The target is NADH dehydrogenase subunit E from Yoonia maricola.

Target sequence: MKKLALTAVLTFATVISAGHLSAQTALKDVAKVRDGIIFVGMAYEISERCDSINARLFRGLNYLQSLRSHARDLGYSEAEIDAYINDDAEKDRLEGIARRQLADLGVIRGDEATYCSVGRAQMDANTRVGWLLR

Starting antibody Fv, numbered sequentially along each chain: VH: EVQLVESGGGLVQPGGSLRLSCAASGFDVLFYEMHWVRQAPGKGLEWVAYISTFIGSTSYADSVKGRFTISADTSKNTAYLQMNSLRAEDTAVYYCARDMGFYFFRPGLDYWGQGTLVTVSS VL: DIQMTQSPSSLSASVGDRVTITCRASQSISDKLAWYQQKPGKAPKLLIYSASRLQSGVPSRFSGSGSGTDFTLTISSLQPEDFATYYCQQNAYTPRTFGQGTKVEIK

In silico complex, binder last:
């Protein structure tokens, strides 16, 4: 494997960690907002694919509201936040990331038992995803 | 048991107005997308609008933008469609429906009302 | 706007037949496709969501497949209660467009 591939990975990680360096940083690059939405999506997918696990809908909606408030506290206008929330292409991108992270945790698409196992593990570990389930 | 009941349809002249209601039970409209879908006599389904009260989002088909307004009253658990400047081509059965969509998950309209007929005619 | 084109517009079939209805999107919609059944004078009923997921209470003779632009609804053994009009709907983008419908009639 070439050194260039490793350098590119490190450069990408640095860009992510500094994603809010300017007043023009896109809302999609605000880590707390982006990652929080992904966690909600992961919990929702688990609840849809595993009959024995349910999403905590009230917690999920309150958590999304807290992410909206965080964006507001960072100085994004209501119009910028609304445009981000309603961006269908961004929704598709975040859904893809959520599904990838579930696969990394051991989910196999079409296999309900893997969703249930991952969901139980997240609840047992009291992760943000697990906190959204019951 | 989830139930949706539309009301407010009727006969109206072109340029007139109507307000449709969709009374929901068995779930809280605050947490779900509420949709209106219409079907002209002998024709297919046409999506009209949705509201997500929690997200603060509305959207409309181009054919009704500026004339129709979707809203919800969470204290009455009811969605509404205010229809202004009605035209003959707005004649249809209007269904309300719920999407179990949660943010970026949009599975589809899992519960429908029975529909209310709107006839726009001189 | 995304156009949804169903084929065929109508078909005639006998009880026990395998029926296949297709739906094509004008651009990729990933798996964001739903199938509905509608009988005369009734509201539509959700059959399939997310392209291939069977809605609760829907008989297992109904199945869906596809991703991207090409989608299929299959009825493995047509029953008398399955004579209806079928609609696809894309849920990826606003407006949430429907196909024009496929009427399944008794032969």
């Amino acid at each position: 494997m070439k050194k260039l591939a490793l350098t590119a990975v490190l450069t990408f990680a640095t860009v992510i960690s500094a994603g809010h360096l300017s007043a023009q940083t896109a809302l999609k690059d605000v880590a707390k907002v982006r990652d929080g939405i992904i966690f909600v999506g992961m919990a929702y997918e688990i609840s849809e694919r595993c009959d024995s696990i349910n999403a905590r809908l009230f917690r999920g909606l309150n958590y999304l509201q807290s992410l909206r408030s965080h964006a507001r506290d960072l100085g994004y206008s209501e119009a910028e936040i609304d445009a981000y929330i309603n961006d269908d292409a961004e929704k598709d991108r975040l859904e893809g990331i959520a599904r990838r992270q579930l696969a990394d945790l051991g989910v196999i698409r079409g296999d309900e038992a893997t969703y249930c196992s991952v969901g139980r593990a997240q609840m047992d570990a009291n992760t943000r995803v697990g906190w959204l389930l019951r | 048991e989830v139930q949706l009941v539309e009301s407010g349809g009727g006969l109206v002249q072109p340029g007139g107005s109507l307000r449709l209601s969709c009374a929901a039970s068995g779930f809280d409209v605050l947490f779900y997308e509420m949709h209106w879908v219409r079907q002209a006599p002998g024709k297919g389904l046409e999506w009209v609008a949705y509201i997500s009260t929690f997200i603060g989002s509305t959207s409309y088909a181009d054919s009704v933008k500026g004339r129709f307004t979707i809203s919800a009253d969470t204290s009455k658990n009811t969605a509404y469609l205010q229809m202004n400047s009605l035209r003959a081509e707005d004649t249809a059965v209007y269904y309300c429906a719920r999407d179990m969509g949660f943010y970026f998950f949009r599975p589809g309209l899992d519960y429908w009302g029975q529909g209310t007929l709107v006839t726009v005619s001189s | 706007d995304i156009q949804m084109t169903q084929s065929p517009s109508s078909l005639s079939a006998s009880v026990g037949d395998r029926v296949t209805i297709t739906c094509r999107a004008s651009q990729s919609i990933s798996d964001k496709l739903a199938w509905y059944q509608q009988k005369p004078g009734k509201a539509p009923k959700l059959l399939i969501y997310s392209a291939s997921r069977l809605q609760s209470g829907v008989p297992s003779r109904f199945s869906g497949s596809g991703s991207g632009t090409d989608f299929t609804l299959t009825i493995s053994s047509l029953q008398p209660e399955d004579f209806a009009t079928y609609y696809c709907q894309q849920n990826a983008y606003t407006p949430r467009t429907f196909g024009q419908g496929t009427k399944v009639e008794i032969k």

All structures and binding effects here are computed predictions, and confirming them would take experiments.

## Step 1: Phe104 and Tyr49

With heavy-chain Phe104Gly/light-chain Tyr49Gln, computed binding goes down. In the starting design, Phe104 in CDR-H3 lies against target Ile37, Gly41, Lys91, Leu94 and Glu95, while framework Tyr49 only grazes target Arg49. The variant cannot be placed reliably, but losing the phenylalanine ring seems the likelier cost. The start remains the working design.

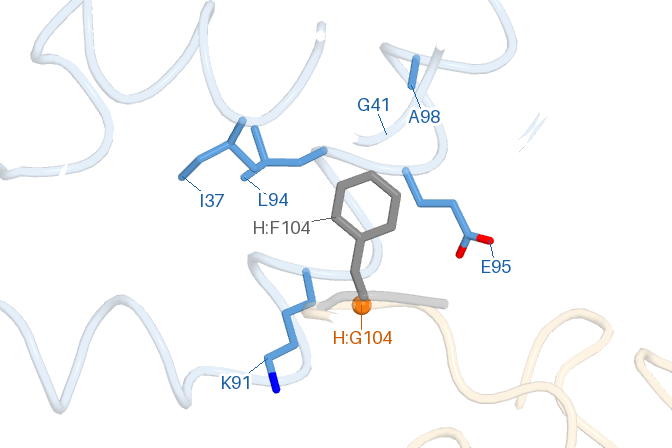
Heavy-chain Phe104Gly laid onto the earlier pose, with the old side chain gray, the new residue orange and target residues, including Ile37, Lys91 and Leu94, blue. Throughout, dashed lines are the polar contacts of just the one model drawn; the text follows the consensus of the predictions, so the two can differ.

## Step 2: Tyr103 and Arg106

Heavy-chain Tyr103Phe/Arg106Trp makes predicted affinity fall. In CDR-H3, Tyr103 rests on target Ile37 and Ile85, and Arg106 forms salt bridges with target Asp88 and Asp92. The new contacts are uncertain; removing a hydroxyl, or putting a bulky neutral ring beside those acids, could be responsible.

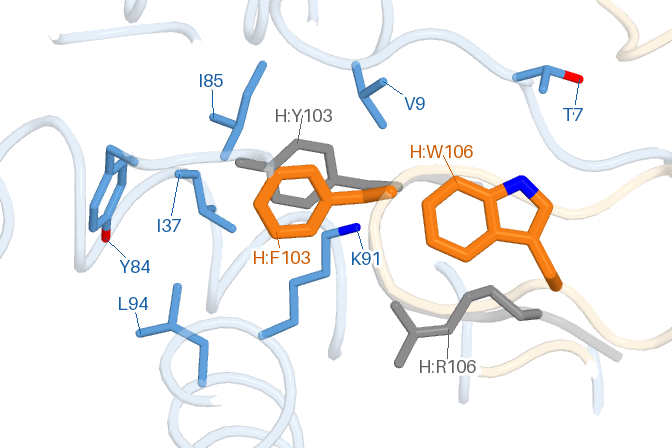
Heavy-chain Tyr103Phe/Arg106Trp with target Ile37, Tyr84, Ile85 and Lys91.

## Step 3: Phe104 and Lys32

Under heavy-chain Phe104Tyr/light-chain Lys32Arg, computed binding goes down. Lys32 in CDR-L1 pairs with target Glu95, and arginine keeps the charge in a larger shape. Tyrosine adds a hydroxyl that may suit the partly hydrophobic site of Phe104 poorly, though there is no dependable pose to check this against.

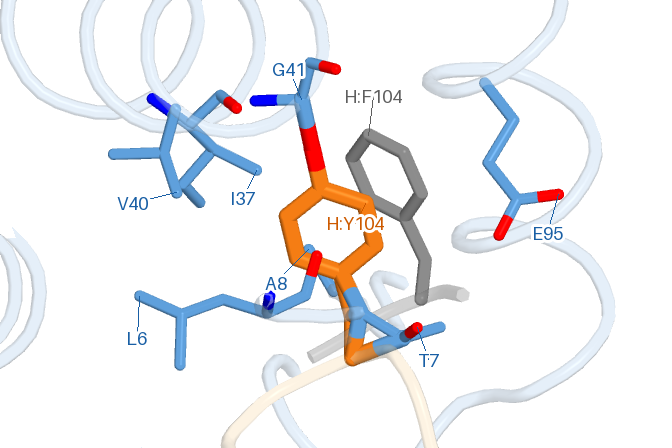
Heavy-chain Phe104Tyr with target Ile37, Val40, Gly41 and Glu95.

## Step 4: Pro107 and Ser52

With heavy-chain Pro107Arg/light-chain Ser52Asp, predicted affinity rises. Neither old residue has a lasting contact with the target. Arg107 in CDR-H3 now forms salt bridges with target Glu45, Glu48 and Glu95, despite lying near target Arg99, and Asp52 in CDR-L2 pairs with target Arg109. Each swap supplies a complementary charge, so either may help. Both enter the working design.

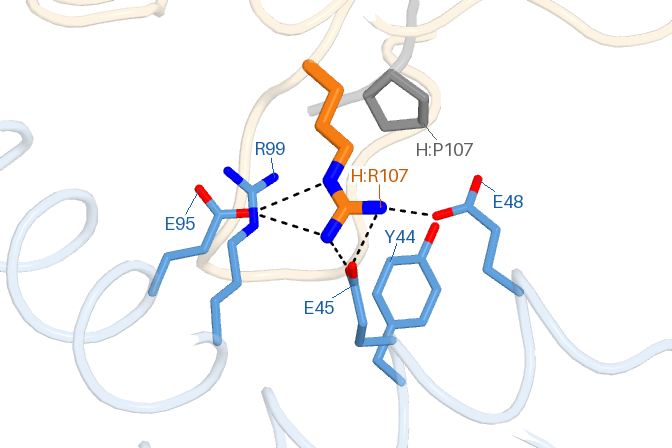
Heavy-chain Pro107Arg with target Glu45, Glu48, Glu95 and Arg99.

## Step 5: Phe104 and Arg107

Heavy-chain Phe104Val/Arg107Met sends computed binding down. Valine is probably too short to replace a ring that now touches target Ile37, Ile85 and Lys91, and neutral methionine cannot keep the salt bridges to the target's glutamates. The variant's placement is unresolved, and neither swap is kept.

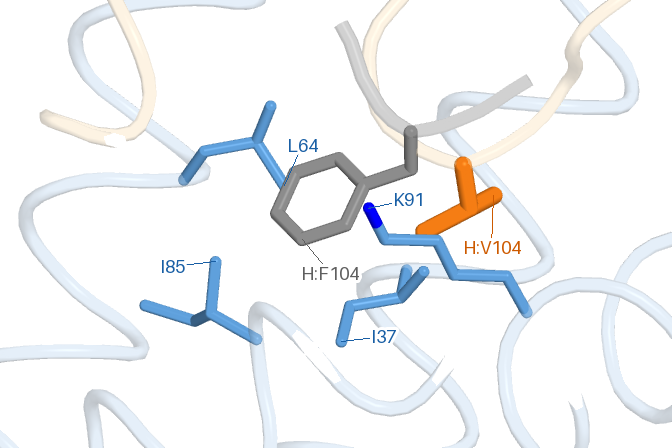
Heavy-chain Phe104Val with target Ile37, Leu64, Ile85 and Lys91.

## Step 6: Ile55 and Ala92

Heavy-chain Ile55Thr/light-chain Ala92His leaves predicted affinity about level. Both old residues only brush the target. Thr55 in CDR-H2 settles against target Ile85, and His92 in CDR-L3 touches and hydrogen-bonds to target Asp92. The contacts do not explain why these additions bring no net gain, and the working design stays as it is.

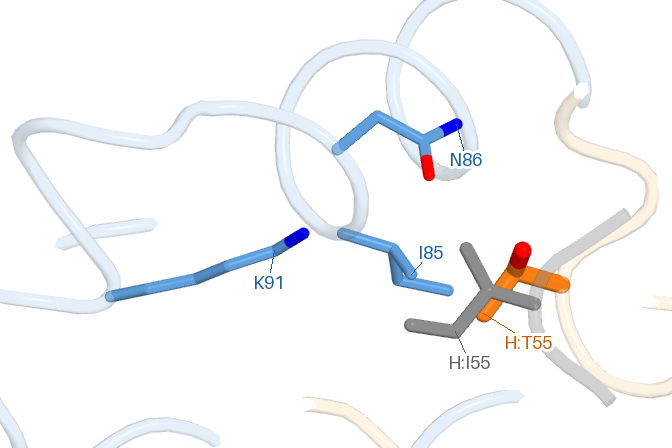
Heavy-chain Ile55Thr with target Ile85, Asn86 and Lys91.

## Step 7: Phe31 and Lys32

After heavy-chain Phe31Gly/light-chain Lys32Asp, computed binding goes down sharply. Phe31 in CDR-H1 covers target Leu57, Phe58 and Leu61, while Lys32 pairs with target Asp92 and Glu95. No trustworthy pose emerges, but glycine would uncover the hydrophobic patch and aspartate would set a negative charge against acids.

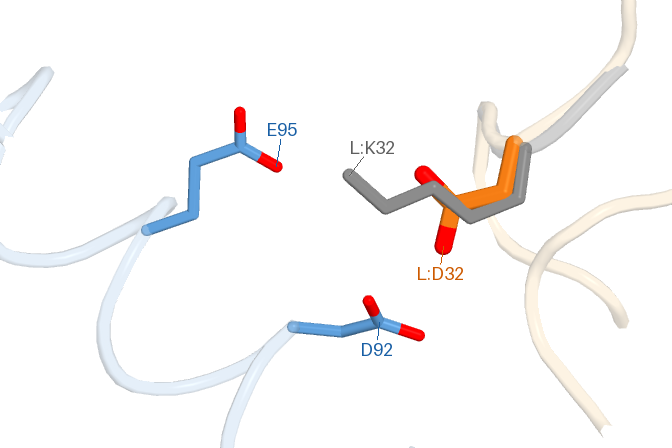
Light-chain Lys32Asp laid onto the earlier pose, with target Asp92 and Glu95.

## Step 8: Leu30 and Thr94

Heavy-chain Leu30Arg/light-chain Thr94Ser brings a large rise in predicted affinity. Leu30 in CDR-H1 makes no consistent contact, whereas the longer arginine reaches target Phe58. In CDR-L3, Thr94 only skims target Asp88 in the working design, and Ser94 regains a backbone hydrogen bond to it. Heavy-chain Tyr103 also gains a hydrogen bond to the backbone of target Ile85, although heavy-chain Arg107 loses target Glu48. The benefit may be spread over these adjustments, and both swaps are carried forward.

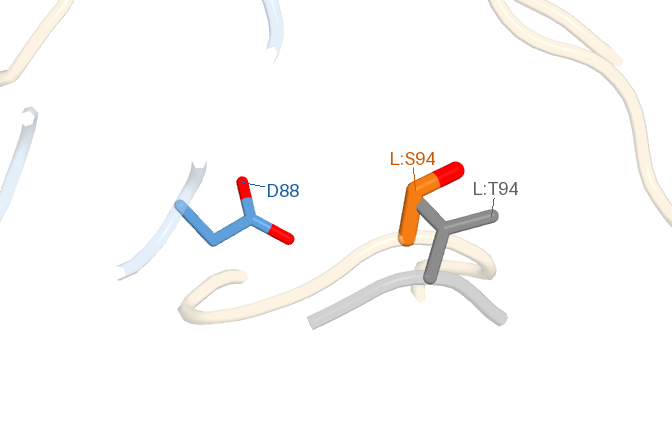
Light-chain Thr94Ser with target Asp88.

## Step 9: Ile55 and Phe105

With heavy-chain Ile55Arg/Phe105Ser, predicted affinity falls. Phe105 in CDR-H3 spans a helical surface that includes target Gly41, Tyr44, Glu95 and Ala98, and serine holds on to none of it. The pose shifts, and position 55 trades target Leu64 for Ile85 and a hydrogen bond to Asn86, bringing its new charge near target Lys91. Lost packing and repulsion plausibly outweigh the gains.

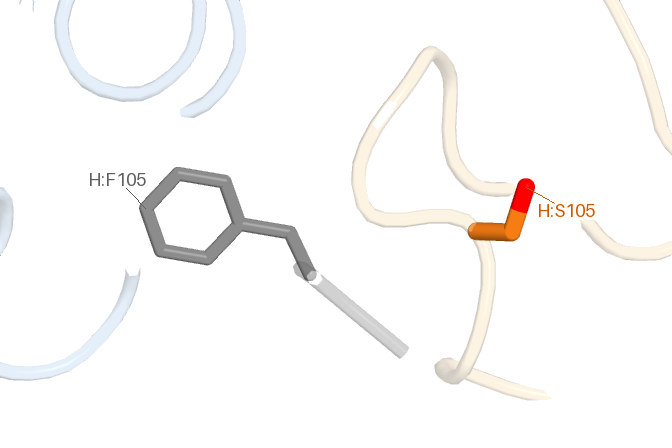
Heavy-chain Phe105Ser, with the old binder laid onto the new pose and no target residue close enough to draw.

## Step 10: Phe102 and Phe104

Heavy-chain Phe102Leu/Phe104Leu drives computed binding far down. Phe102 in CDR-H3 contacts target Val40, Gly41 and Tyr44, of which leucine keeps only Tyr44. Leu104 stays on target Lys91, Leu94 and Glu95 but exchanges Gly41 and Ala98 for Ile37. Hydrophobic character alone seems insufficient, suggesting that at least one position needs a broad, flat ring.

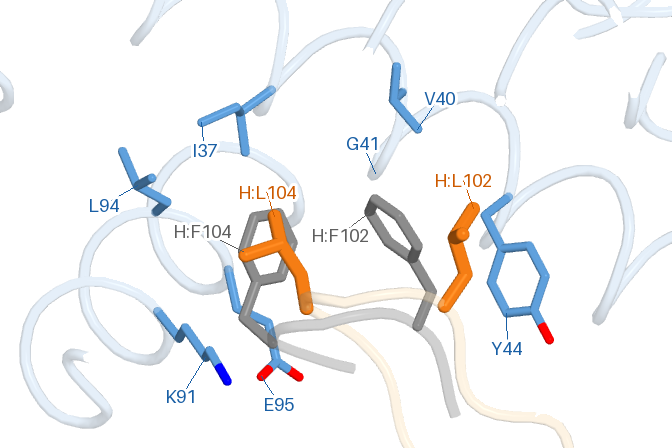
Heavy-chain Phe102Leu/Phe104Leu with target Ile37, Val40, Tyr44 and Leu94.

## Step 11: Arg106 and Tyr49

For heavy-chain Arg106Val/light-chain Tyr49Phe, predicted affinity falls steeply. Phe49 lacks the hydroxyl of Tyr49 and loses its hydrogen bond to target Arg49. Val106 scarcely reaches target Tyr44, but Arg106 at this stage shows only an unfavorable approach to target Lys91, so its contacts do not explain the drop. A shift in pose, which takes heavy-chain Arg30 off target Phe58, may contribute.

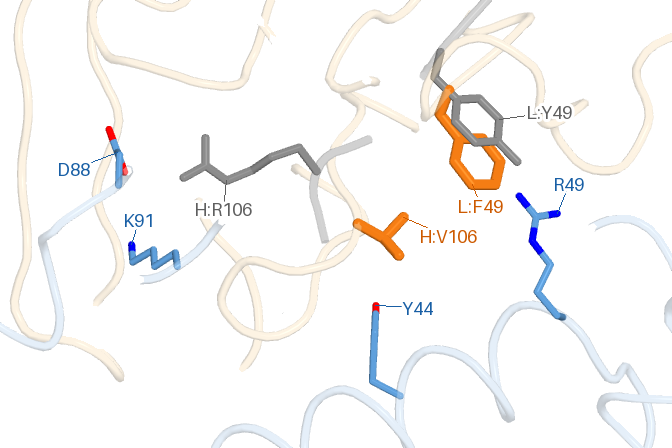
Heavy-chain Arg106Val/light-chain Tyr49Phe with target Tyr44, Arg49, Asp88 and Lys91.

## Step 12: Gly101 and Arg106

With heavy-chain Gly101Asp/Arg106Lys, computed binding goes down by a wide margin. Gly101 in CDR-H3 lightly touches target Tyr44, and the variant has no reliable pose. Aspartate could strain the loop or repel the target's nearby glutamates, while lysine keeps the charge of arginine but not its hydrogen-bonding geometry.

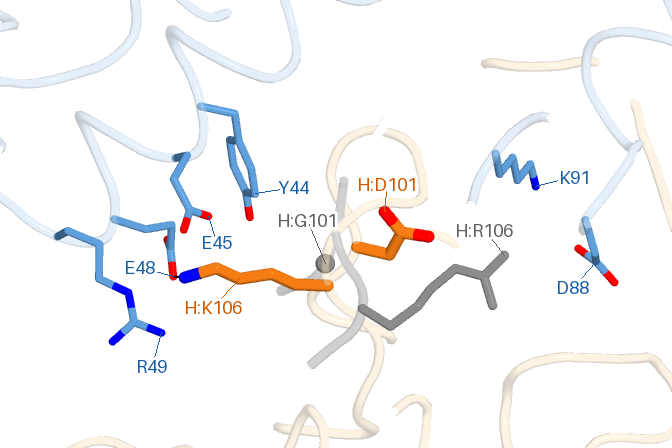
Heavy-chain Gly101Asp/Arg106Lys with target Tyr44, Glu45, Glu48 and Asp88.

## Step 13: Phe54 and Tyr103

Heavy-chain Phe54His/Tyr103Arg produces a large fall in predicted affinity. Phe54 in CDR-H2 leans on target Leu61 and Leu64, whereas histidine makes only glancing contact. Arg103 keeps the hydrogen bond to the backbone of target Ile85, but gives up packing against target Ile37 and Ile85 and puts a positive charge beside target Lys91. That looks like a poor chemical match, although neither swap is tested alone.

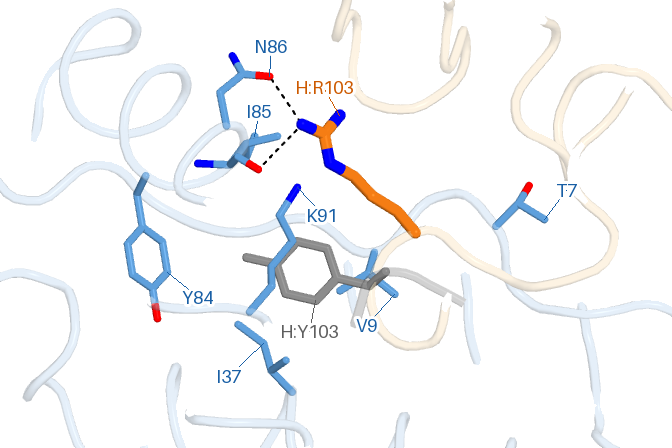
Heavy-chain Tyr103Arg with target Ile37, Ile85 and Lys91.

## Step 14: Arg30 and Gly101

Under heavy-chain Arg30Ile/Gly101Leu, computed binding goes down heavily. Ile30 loses target Phe58, much as the original leucine fails to engage it. Leu101 reaches target Leu61, but the binder moves and heavy-chain Met100 loses its backbone hydrogen bond to target Tyr44. Together with step 12, this suggests that the loop prefers glycine at 101.

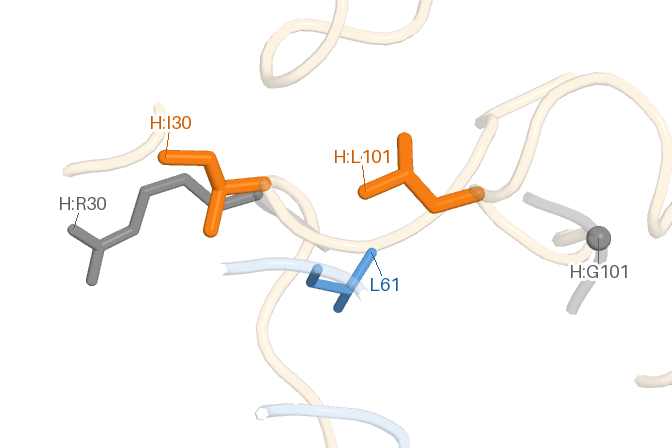
Heavy-chain Arg30Ile/Gly101Leu with target Leu61, the old binder laid onto the new pose.

## Step 15: Phe54 and Arg53

With heavy-chain Phe54Gly/light-chain Arg53Ser, predicted affinity rises greatly. Arg53 in CDR-L2 sits near the like charges of target Arg49 and Arg109; serine removes that charge and hydrogen-bonds to Arg49. Gly54 gives up the packing on target Leu61 and Leu64, but the pose shifts so that heavy-chain Tyr103 covers both, while heavy-chain Phe102 reaches target Ala55 and Leu57. Relief of repulsion, room for CDR-H3 to resettle, or both may explain the gain. The pair joins the working design.

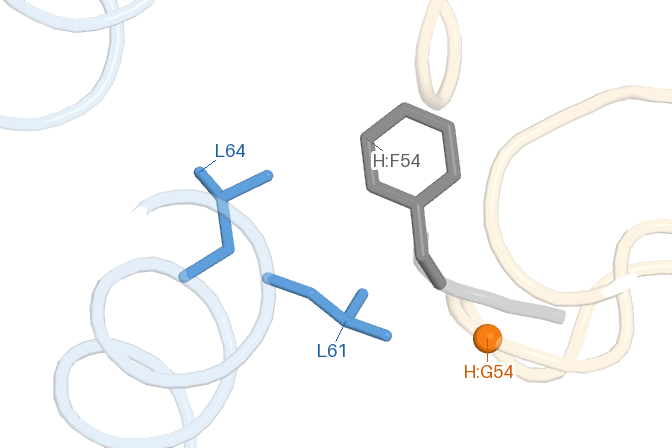
Heavy-chain Phe54Gly with target Leu61 and Leu64.

## Step 16: Phe102 and Tyr103

Heavy-chain Phe102Gly/Tyr103Met takes computed binding down. Gly102 loses target Ala55 and Leu57 and hardly meets Tyr44. Met103 still touches target Leu61 and Leu64, but lacks the tyrosine's wider coverage and its hydrogen bonds to the backbone of target Leu57 and Leu61. These losses probably account for the decline, and the swaps are dropped.

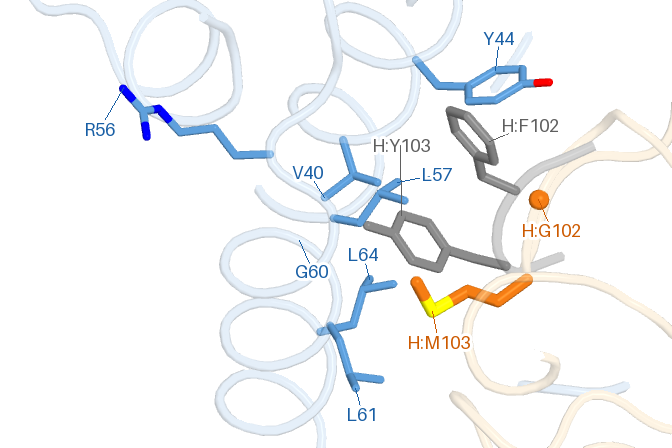
Heavy-chain Phe102Gly/Tyr103Met with target Tyr44, Leu57, Leu61 and Leu64.

## The design and its interface

The best design overall comes from step 15 and carries heavy-chain Leu30Arg/Phe54Gly/Pro107Arg and light-chain Ser52Asp/Arg53Ser/Thr94Ser. Its predicted affinity is far above that of the start, and its interface is modelled with confidence.

Final sequence: VH: EVQLVESGGGLVQPGGSLRLSCAASGFDVRFYEMHWVRQAPGKGLEWVAYISTGIGSTSYADSVKGRFTISADTSKNTAYLQMNSLRAEDTAVYYCARDMGFYFFRRGLDYWGQGTLVTVSS VL: DIQMTQSPSSLSASVGDRVTITCRASQSISDKLAWYQQKPGKAPKLLIYSADSLQSGVPSRFSGSGSGTDFTLTISSLQPEDFATYYCQQNAYSPRTFGQGTKVEIK

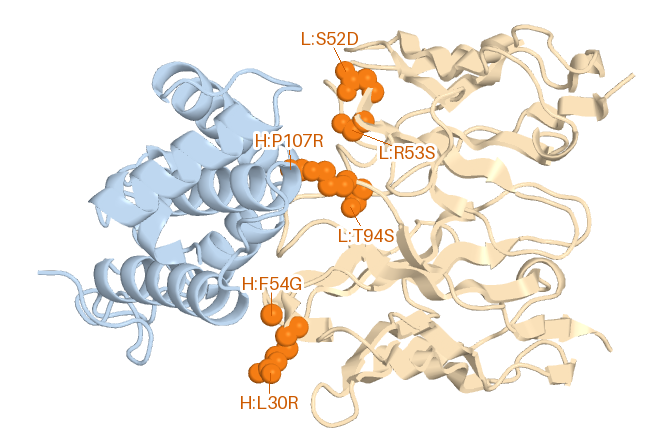
The whole final complex, with the target pale blue, the binder pale orange and side chains that differ from the start as orange spheres.

The predictions favor an aromatic core surrounded by matched charges, although paired swaps leave each residue's share an inference. Heavy-chain Phe102, Tyr103, Phe104 and Phe105 cover the largely helical surface around target Ile37, Val40, Tyr44, Leu61 and Leu64, with Tyr103 also bonding to the target backbone. Heavy-chain Phe31 and the long side chain of Arg30 extend this coverage to target Phe58.

Around that core, the predictions favor positive side chains facing the target's acids: heavy-chain Arg107 for Glu45, Glu48 and Glu95, heavy-chain Arg106 for Asp88 and Asp92, and light-chain Lys32 for Asp92 and Glu95. The target's arginines suit acidic or small polar partners: light-chain Asp31 for Arg99, Asp52 for Arg109 and Ser53 for Arg49.

They disfavor shrinking the CDR-H3 aromatics, replacing heavy-chain Gly101, and bringing like charges together. Even conservative swaps at heavy-chain Phe104 and Arg106 appear only in variants with lower computed binding. Heavy-chain position 54, by contrast, can do without its ring, at least as glycine alongside light-chain Ser53.